Antibody side-chain swaps against a GFA family protein

The target is a GFA family protein from an unclassified Pseudoalteromonas.

Target sequence: MELHGSCLCGGASYSVSGEVSGFYLCHCHRCQKSTGSAHGAIVFMDAAQLDWMRGEQLLTHYRVDDSRHEKCFCSVCGSSLPLLVEEQGVVMVPAGSVDNGELPQPNAHIFTSRQQGWQQYIALLPTYEEYPPKESK

Starting antibody Fv, numbered sequentially along each chain: VH: EVQLVESGGGLVKPGGSLKLSCAASGFDFSNFSMSWVRQTPEKRLEWVATINFVDGSTYYPDSVKGRFTISRDNAKNSLYLQMSSLRSEDTAMYYCARRDIVEFFIQIMGYWGQGTSVTVSS VL: EIVLTQSPALMAASPGEKVTITCSVSLSDKLLRYFWYQQKSETSPKPWIYGTSNLVSGVPVRFSGSGSGTSYSLTISSMEAEDAATYYCQQSLRMLRTFGGGTKLEIK

Backbone model:
Amino acid sequence: MELHGSCLCGGASYSVSGEVSGFYLCHCHRCQKSTGSAHGAIVFMDAAQLDWMRGEQLLTHYRVDDSRHEKCFCSVCGSSLPLLVEEQGVVMVPAGSVDNGELPQPNAHIFTSRQQGWQQYIALLPTYEEYPPKESK
Amino acid sequence: EVQLVESGGGLVKPGGSLKLSCAASGFDFSNFSMSWVRQTPEKRLEWVATINFVDGSTYYPDSVKGRFTISRDNAKNSLYLQMSSLRSEDTAMYYCARRDIVEFFIQIMGYWGQGTSVTVSS
Amino acid sequence: EIVLTQSPALMAASPGEKVTITCSVSLSDKLLRYFWYQQKSETSPKPWIYGTSNLVSGVPVRFSGSGSGTSYSLTISSMEAEDAATYYCQQSLRMLRTFGGGTKLEIK
């Protein structure tokens, strides 16, 4: 699999190629905090090569003390970007950073013991293509 | 119980073709990437093919690229290795291996079959 | 291009001895990942160590892995008879996988 992506401001861009070990929606507390959302959406790439096409100097890395949890993000816009996790030998690709192609469907939700209560019922919510309609009556 | 049973090995002349099969049971086959690894008579191990379970992509070393094709049939819980243009250096025991996800989402060749023997000789 | 050289090719150790098997790689790269496999006579290889130093589930704690740069090792802190086997190192880089030539470890 080959993925290309970028940050929100466009200052950083990348190419990653490798074997997908999985596409997971991770509900752990750290993924919630690091994304500001119900879960992280991460493509794990094994035997992979990560190349920065632009903006490698803009990257910031943060590792949680006494933890293997680490993130990589653009110092300008804050967008999450791929991380080579050297201790584990895996490239973690934030699904939202991908520009090209169709990602495969996620394989599973993981670490759901920490799942937010509001996440549990998301599939039952109404859908609108744009803003929700104004209430009438 | 997890089982991987290879078959289809035999004696073949140089330039010939052979198709290996691996029958999988005891696990959800469609959720695992699979590999073929061979062991030569000199006891060297050589990776020869991988097929990814997520996107179906295939990977080969240069030594077999263009001559070997890995494929799978998830409905039959079966993995295949089509070998063509066989050479004497392809003589080996061929193992089918399941790629397991371990801690930190690292993939390993976690479970190996017993192997099927291929001899390429005049 | 990537060549793994294992040493020694053959060794023997008495019960209780410390054993070290080395694997040298021809080219260092931070993307390289190292694995070890154990193979006993008449059986298929079993995964033993992954990611340089992590033991596969069920591997005795007397085993350890370490290394950096171009030199990696598997260590048995105290040899036991059941540890007699052939050990292979393996690297993974850019979707390619290569194995070392193996080290046959014999008891006594």

All structures and outcomes here are computed predictions, not laboratory measurements.

The first round makes the heavy-chain swap D55V, replacing a CDR-H2 aspartate that rests against target M1. The change is predicted to impair binding, and the aspartate stays. The variant cannot be placed reliably on the target, so its contacts offer no explanation.

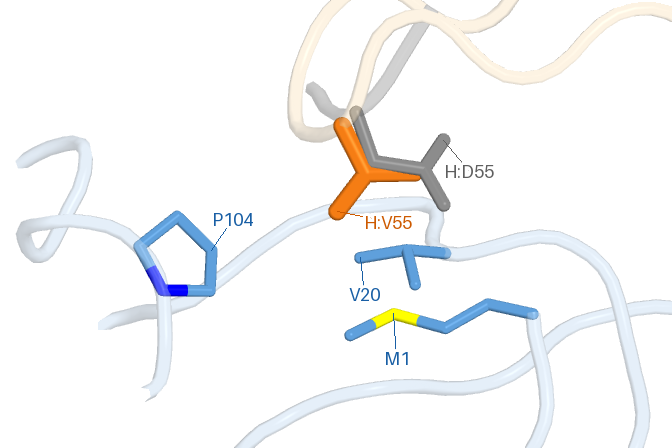
Heavy-chain D55V, with the old side chain in gray, the new one in orange, and target M1, V20 and P104 in blue. Each close-up shows one of several predicted models, with close polar atoms joined by dashes; the discussion ignores those that don't recur across predictions.

Round two combines light-chain L31F + N54V + R97G. L31 lies against target Q49 and L84, N54 has no stable partner, and R97 forms a salt bridge with target E19. The modelled interface deteriorates sharply, and the swaps are dropped. No dependable pose emerges. Removing a partner of E19 is a plausible cause, but the three effects cannot be separated.

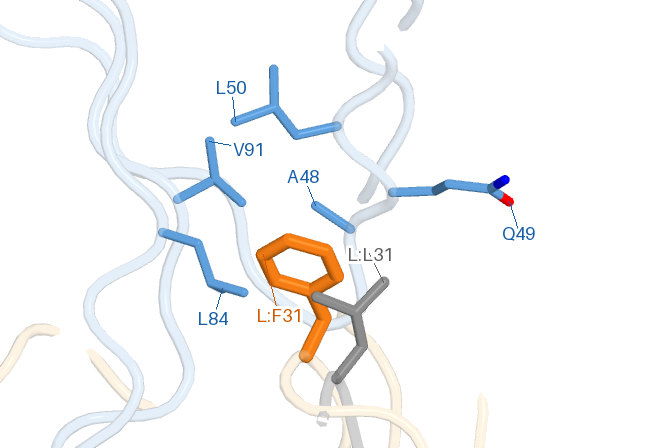
Light-chain L31F, overlaid on the earlier design's pose, near target Q49, L50 and L84.

Round three tries light-chain R33N. This CDR-L1 arginine pairs with target D46 and hydrogen-bonds to the backbone of target G89. The swap is predicted to be tolerated but brings no gain and is not kept. Asparagine instead touches target Q88 and bonds to its backbone, which may offset the lost salt bridge.

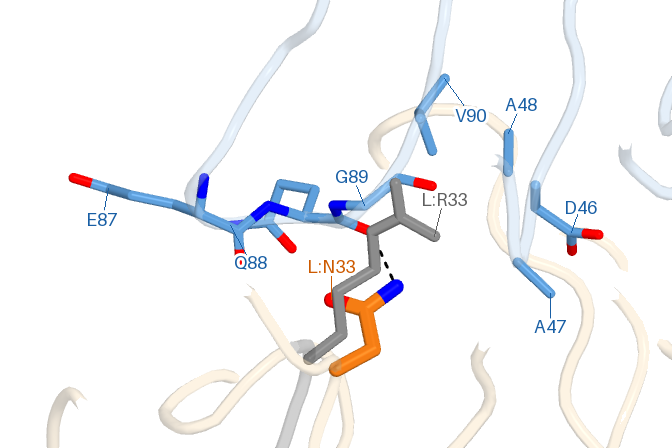
Light-chain R33N beside target D46, Q88 and G89.

Round four makes light-chain L31Y, at the CDR-L1 leucine beside target Q49 and L84. It is predicted to boost binding, and this variant becomes the best design so far. Tyrosine keeps both contacts, reaches target A48 and hydrogen-bonds to the backbone of target L50. Elsewhere, heavy-chain Q107 gains a hydrogen bond to target S21. The ring probably preserves the leucine's packing while carrying a hydroxyl to a backbone group that leucine cannot bond with.

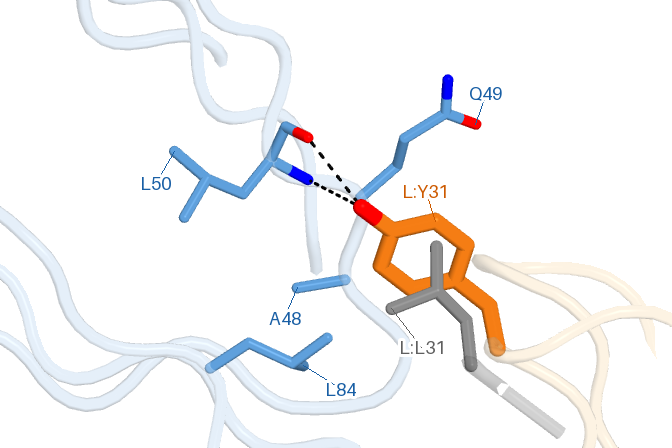
Light-chain L31Y with target A48, Q49, L50 and L84.

Round five joins heavy-chain Q107Y to light-chain Y31L + L32I. Q107 hydrogen-bonds with target V20, S21 and D46, Y31 holds the patch around target L50, and L32 makes no lasting contact. Together they are predicted to diminish binding and are discarded. Y107 lies across target E19, V20, S21 and D46 but lacks the bond to S21, while L31 retains only target L84. Heavy-chain R99 also loses a salt bridge to target D46. Undoing the previous gain likely contributes, though the other swaps may share the cost.

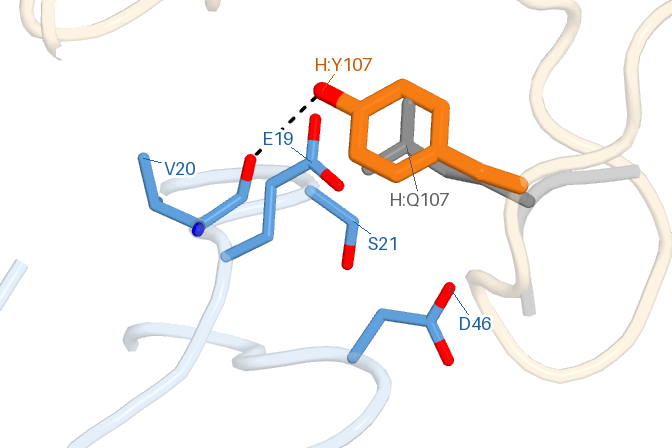
Heavy-chain Q107Y with target E19, V20, S21 and D46.

Round six returns to the aspartate beside target M1 with heavy-chain D55S. The swap is predicted to be damaging, so D55 remains. Serine still touches M1, but heavy-chain Q107 loses its bond to target S21 and light-chain Y31 loses contact with target A48. Since both valine and serine fare worse, the negative charge may matter, although no direct contact shows why.

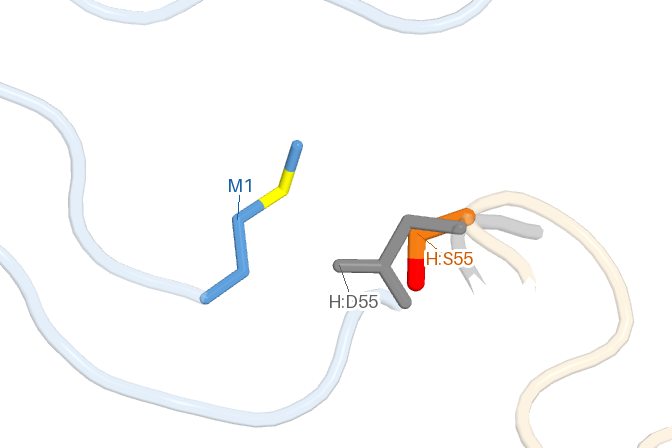
Heavy-chain D55S next to target M1.

In round seven, heavy-chain F104G removes a CDR-H3 ring that leans on target R68 and Q88. Predicted binding is about unchanged, and the swap is not adopted. Glycine only grazes target Q88 and V90, while light-chain R33 trades its salt bridge to target D46 for a bond to the backbone of target E86. In this setting, neighbouring residues may adjust enough to cover for the ring.

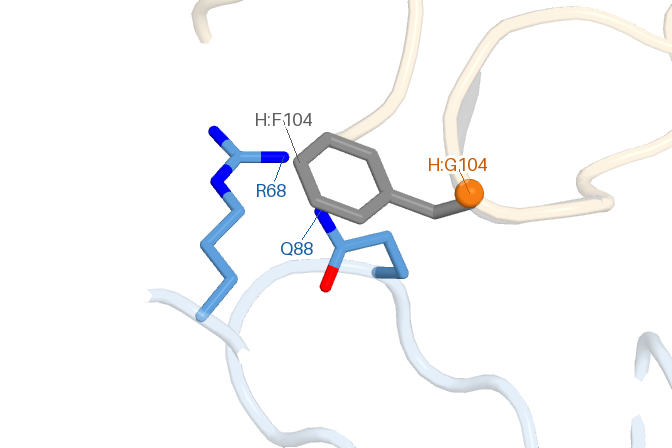
Heavy-chain F104G with target R68 and Q88.

Round eight alters a stretch of CDR-H3 with heavy-chain E103N + F104Y + F105V. E103 forms a salt bridge with target R68, F104 touches R68 and Q88, and F105 nestles against target Y24, F44 and I110. The modelled interface deteriorates, and none of the swaps is kept. N103 offers R68 just a hydrogen bond, and Y104 finds no stable partner. V105 keeps the backbone bond to target S21 and touches target F44 and V90, but misses Y24 and I110. Weaker charge pairing and lost aromatic packing could each be responsible.

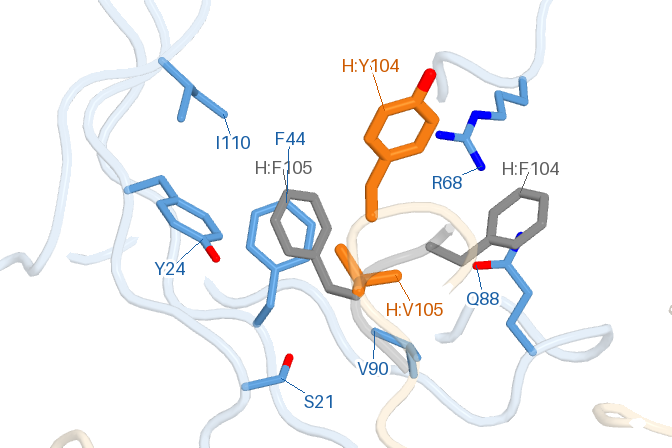
Heavy-chain F104Y + F105V among target Y24, F44, R68, Q88 and I110.

Round nine, heavy-chain F104E, puts an acid in place of the ring against target R68 and Q88. It is predicted to impair binding and is set aside. Glutamate keeps both contacts and even forms a salt bridge with R68, but light-chain R33 loses its own to target D46. Heavy-chain E103 already pairs with R68, so a second acid may crowd like charges together while paying to shed its water.

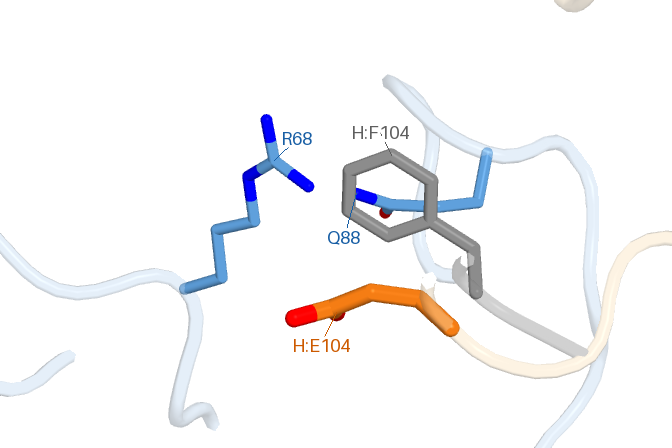
Heavy-chain F104E facing target R68 and Q88.

Round ten combines heavy-chain I106V with light-chain R33N + R97Y. I106 touches target Q88, R33 pairs with target D46 and contacts A47, Q88 and G89, and R97 pairs with target E19. The combination is predicted to be advantageous, and all three swaps join light-chain Y31 in the best design so far. V106 now meets target V90, N33 bonds to the backbone of Q88, and Y97 hydrogen-bonds to E19 while lying against E19 and A47. Heavy-chain F104 also reaches target V85. The arginines may be dispensable because heavy-chain R99 still pairs with both target acids, but no single swap can take the credit.

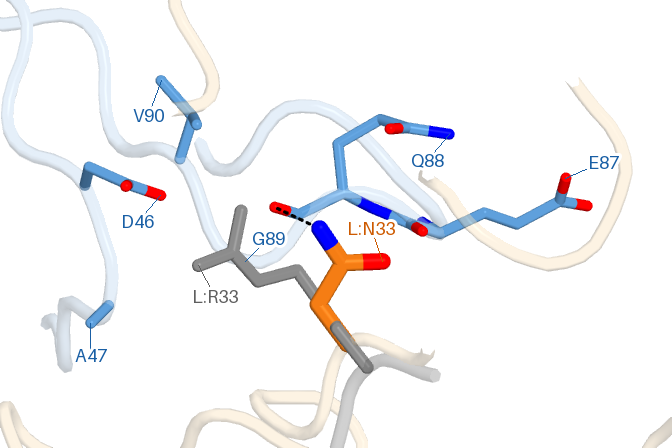
Light-chain R33N with target D46, A47, Q88 and G89.

Round eleven makes light-chain Y97L, replacing the CDR-L3 tyrosine that engages target E19 and A47. This is predicted to diminish binding greatly, and tyrosine is retained. Leucine makes no persistent contact with the target. The position appears to need reach and a hydrogen-bond donor for E19, which arginine and tyrosine supply and leucine and glycine lack.

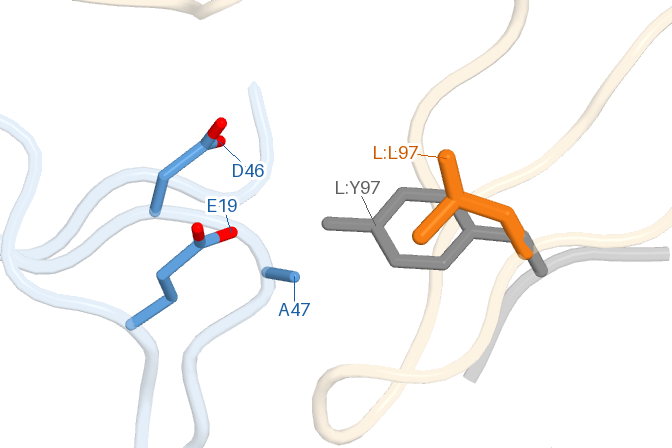
Light-chain Y97L near target E19, D46 and A47.

Round twelve tries light-chain G51Y, at a CDR-L2 glycine that just brushes target Q88. The swap is predicted to be severely damaging, so glycine stays. Tyrosine bonds to the backbone of Q88 and presses against target Q88 and V90, but heavy-chain R99 loses its salt bridge to target D46 and heavy-chain F104 parts from target V85. The added bulk may displace interactions worth more than those it creates.

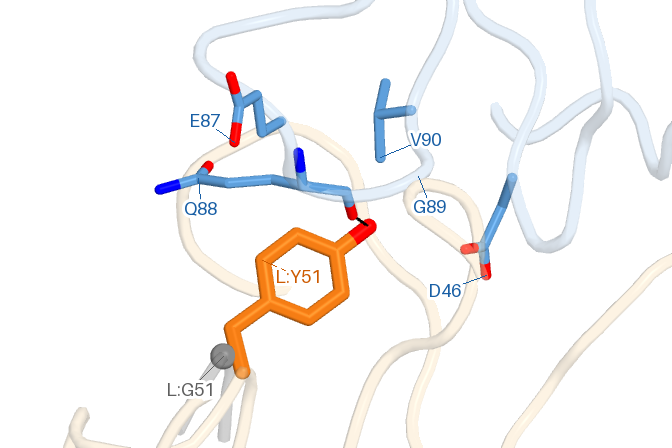
Light-chain G51Y beside target D46, Q88 and V90.

Round thirteen, heavy-chain F104Y, adds a hydroxyl to the ring lying on target R68, V85 and Q88. It is predicted to be tolerated, and the best design so far stands. Tyrosine preserves these contacts and adds a hydrogen bond to R68, which suggests that the ring does the useful work.

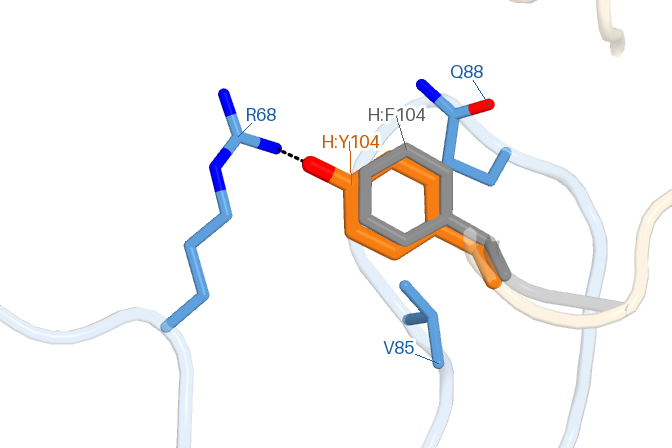
Heavy-chain F104Y with target R68, V85 and Q88.

Round fourteen repeats heavy-chain F104G, now that the ring touches target V85 as well as R68 and Q88. The modelled interface deteriorates, and phenylalanine is kept. Glycine again only skims target Q88 and V90, and the salt bridges from heavy-chain R99 to target D46 and heavy-chain E103 to target R68 disappear. The contrast with round seven suggests that the intervening swaps make the interface more reliant on this ring.

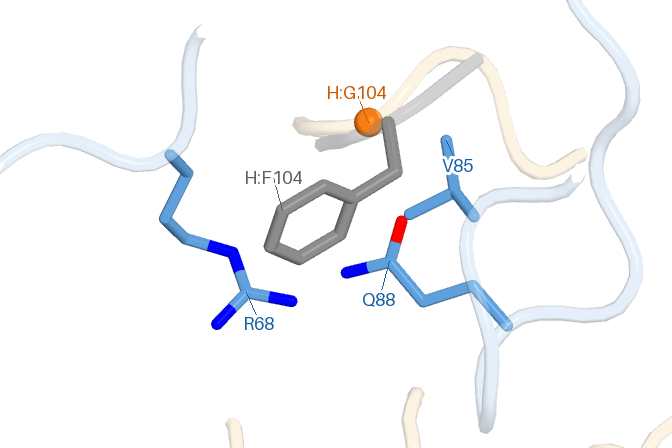
Heavy-chain F104G with target R68, V85 and Q88.

The best design overall comes from round ten and carries heavy-chain I106V with light-chain L31Y + R33N + R97Y. These swaps are predicted to improve binding greatly over the start, with moderate confidence in the modelled interface.

Final sequence: VH: EVQLVESGGGLVKPGGSLKLSCAASGFDFSNFSMSWVRQTPEKRLEWVATINFVDGSTYYPDSVKGRFTISRDNAKNSLYLQMSSLRSEDTAMYYCARRDIVEFFVQIMGYWGQGTSVTVSS VL: EIVLTQSPALMAASPGEKVTITCSVSLSDKYLNYFWYQQKSETSPKPWIYGTSNLVSGVPVRFSGSGSGTSYSLTISSMEAEDAATYYCQQSLRMLYTFGGGTKLEIK

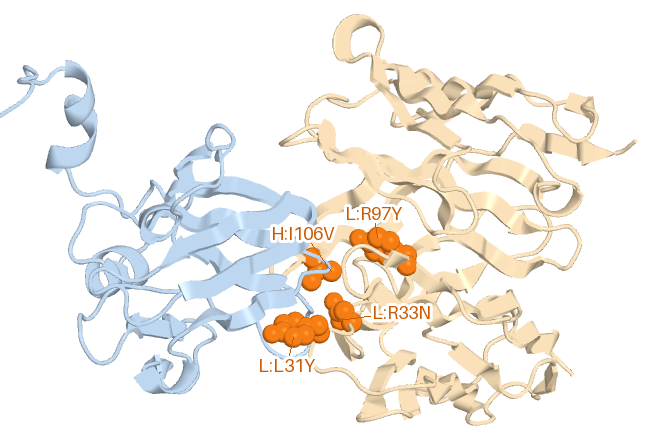
The whole final complex, with the target in pale blue, the antibody in pale orange, and side chains that differ from the start as orange spheres.

Against this target, the predictions favor light-chain side chains that both pack and hydrogen-bond: a tyrosine at 31 to reach the backbone of target L50, and a long donor such as tyrosine at 97 for target E19. Light-chain 33 accepts asparagine or arginine beside target Q88. On the heavy chain, the favored design keeps aspartate at 55, R99 paired with target E19 and D46, and phenylalanine at 104, where tyrosine also serves. It also has E103 paired with target R68, F105 against target Y24 and F44, and V106 against target V90, though these three positions are tested only in combinations.

The predictions disfavor valine or serine at heavy-chain 55, an acid at heavy-chain 104, glycine there in the final design, leucine at light-chain 97 and a bulky ring at light-chain 51. A new salt bridge or hydrogen bond should be weighed against the contacts lost around it.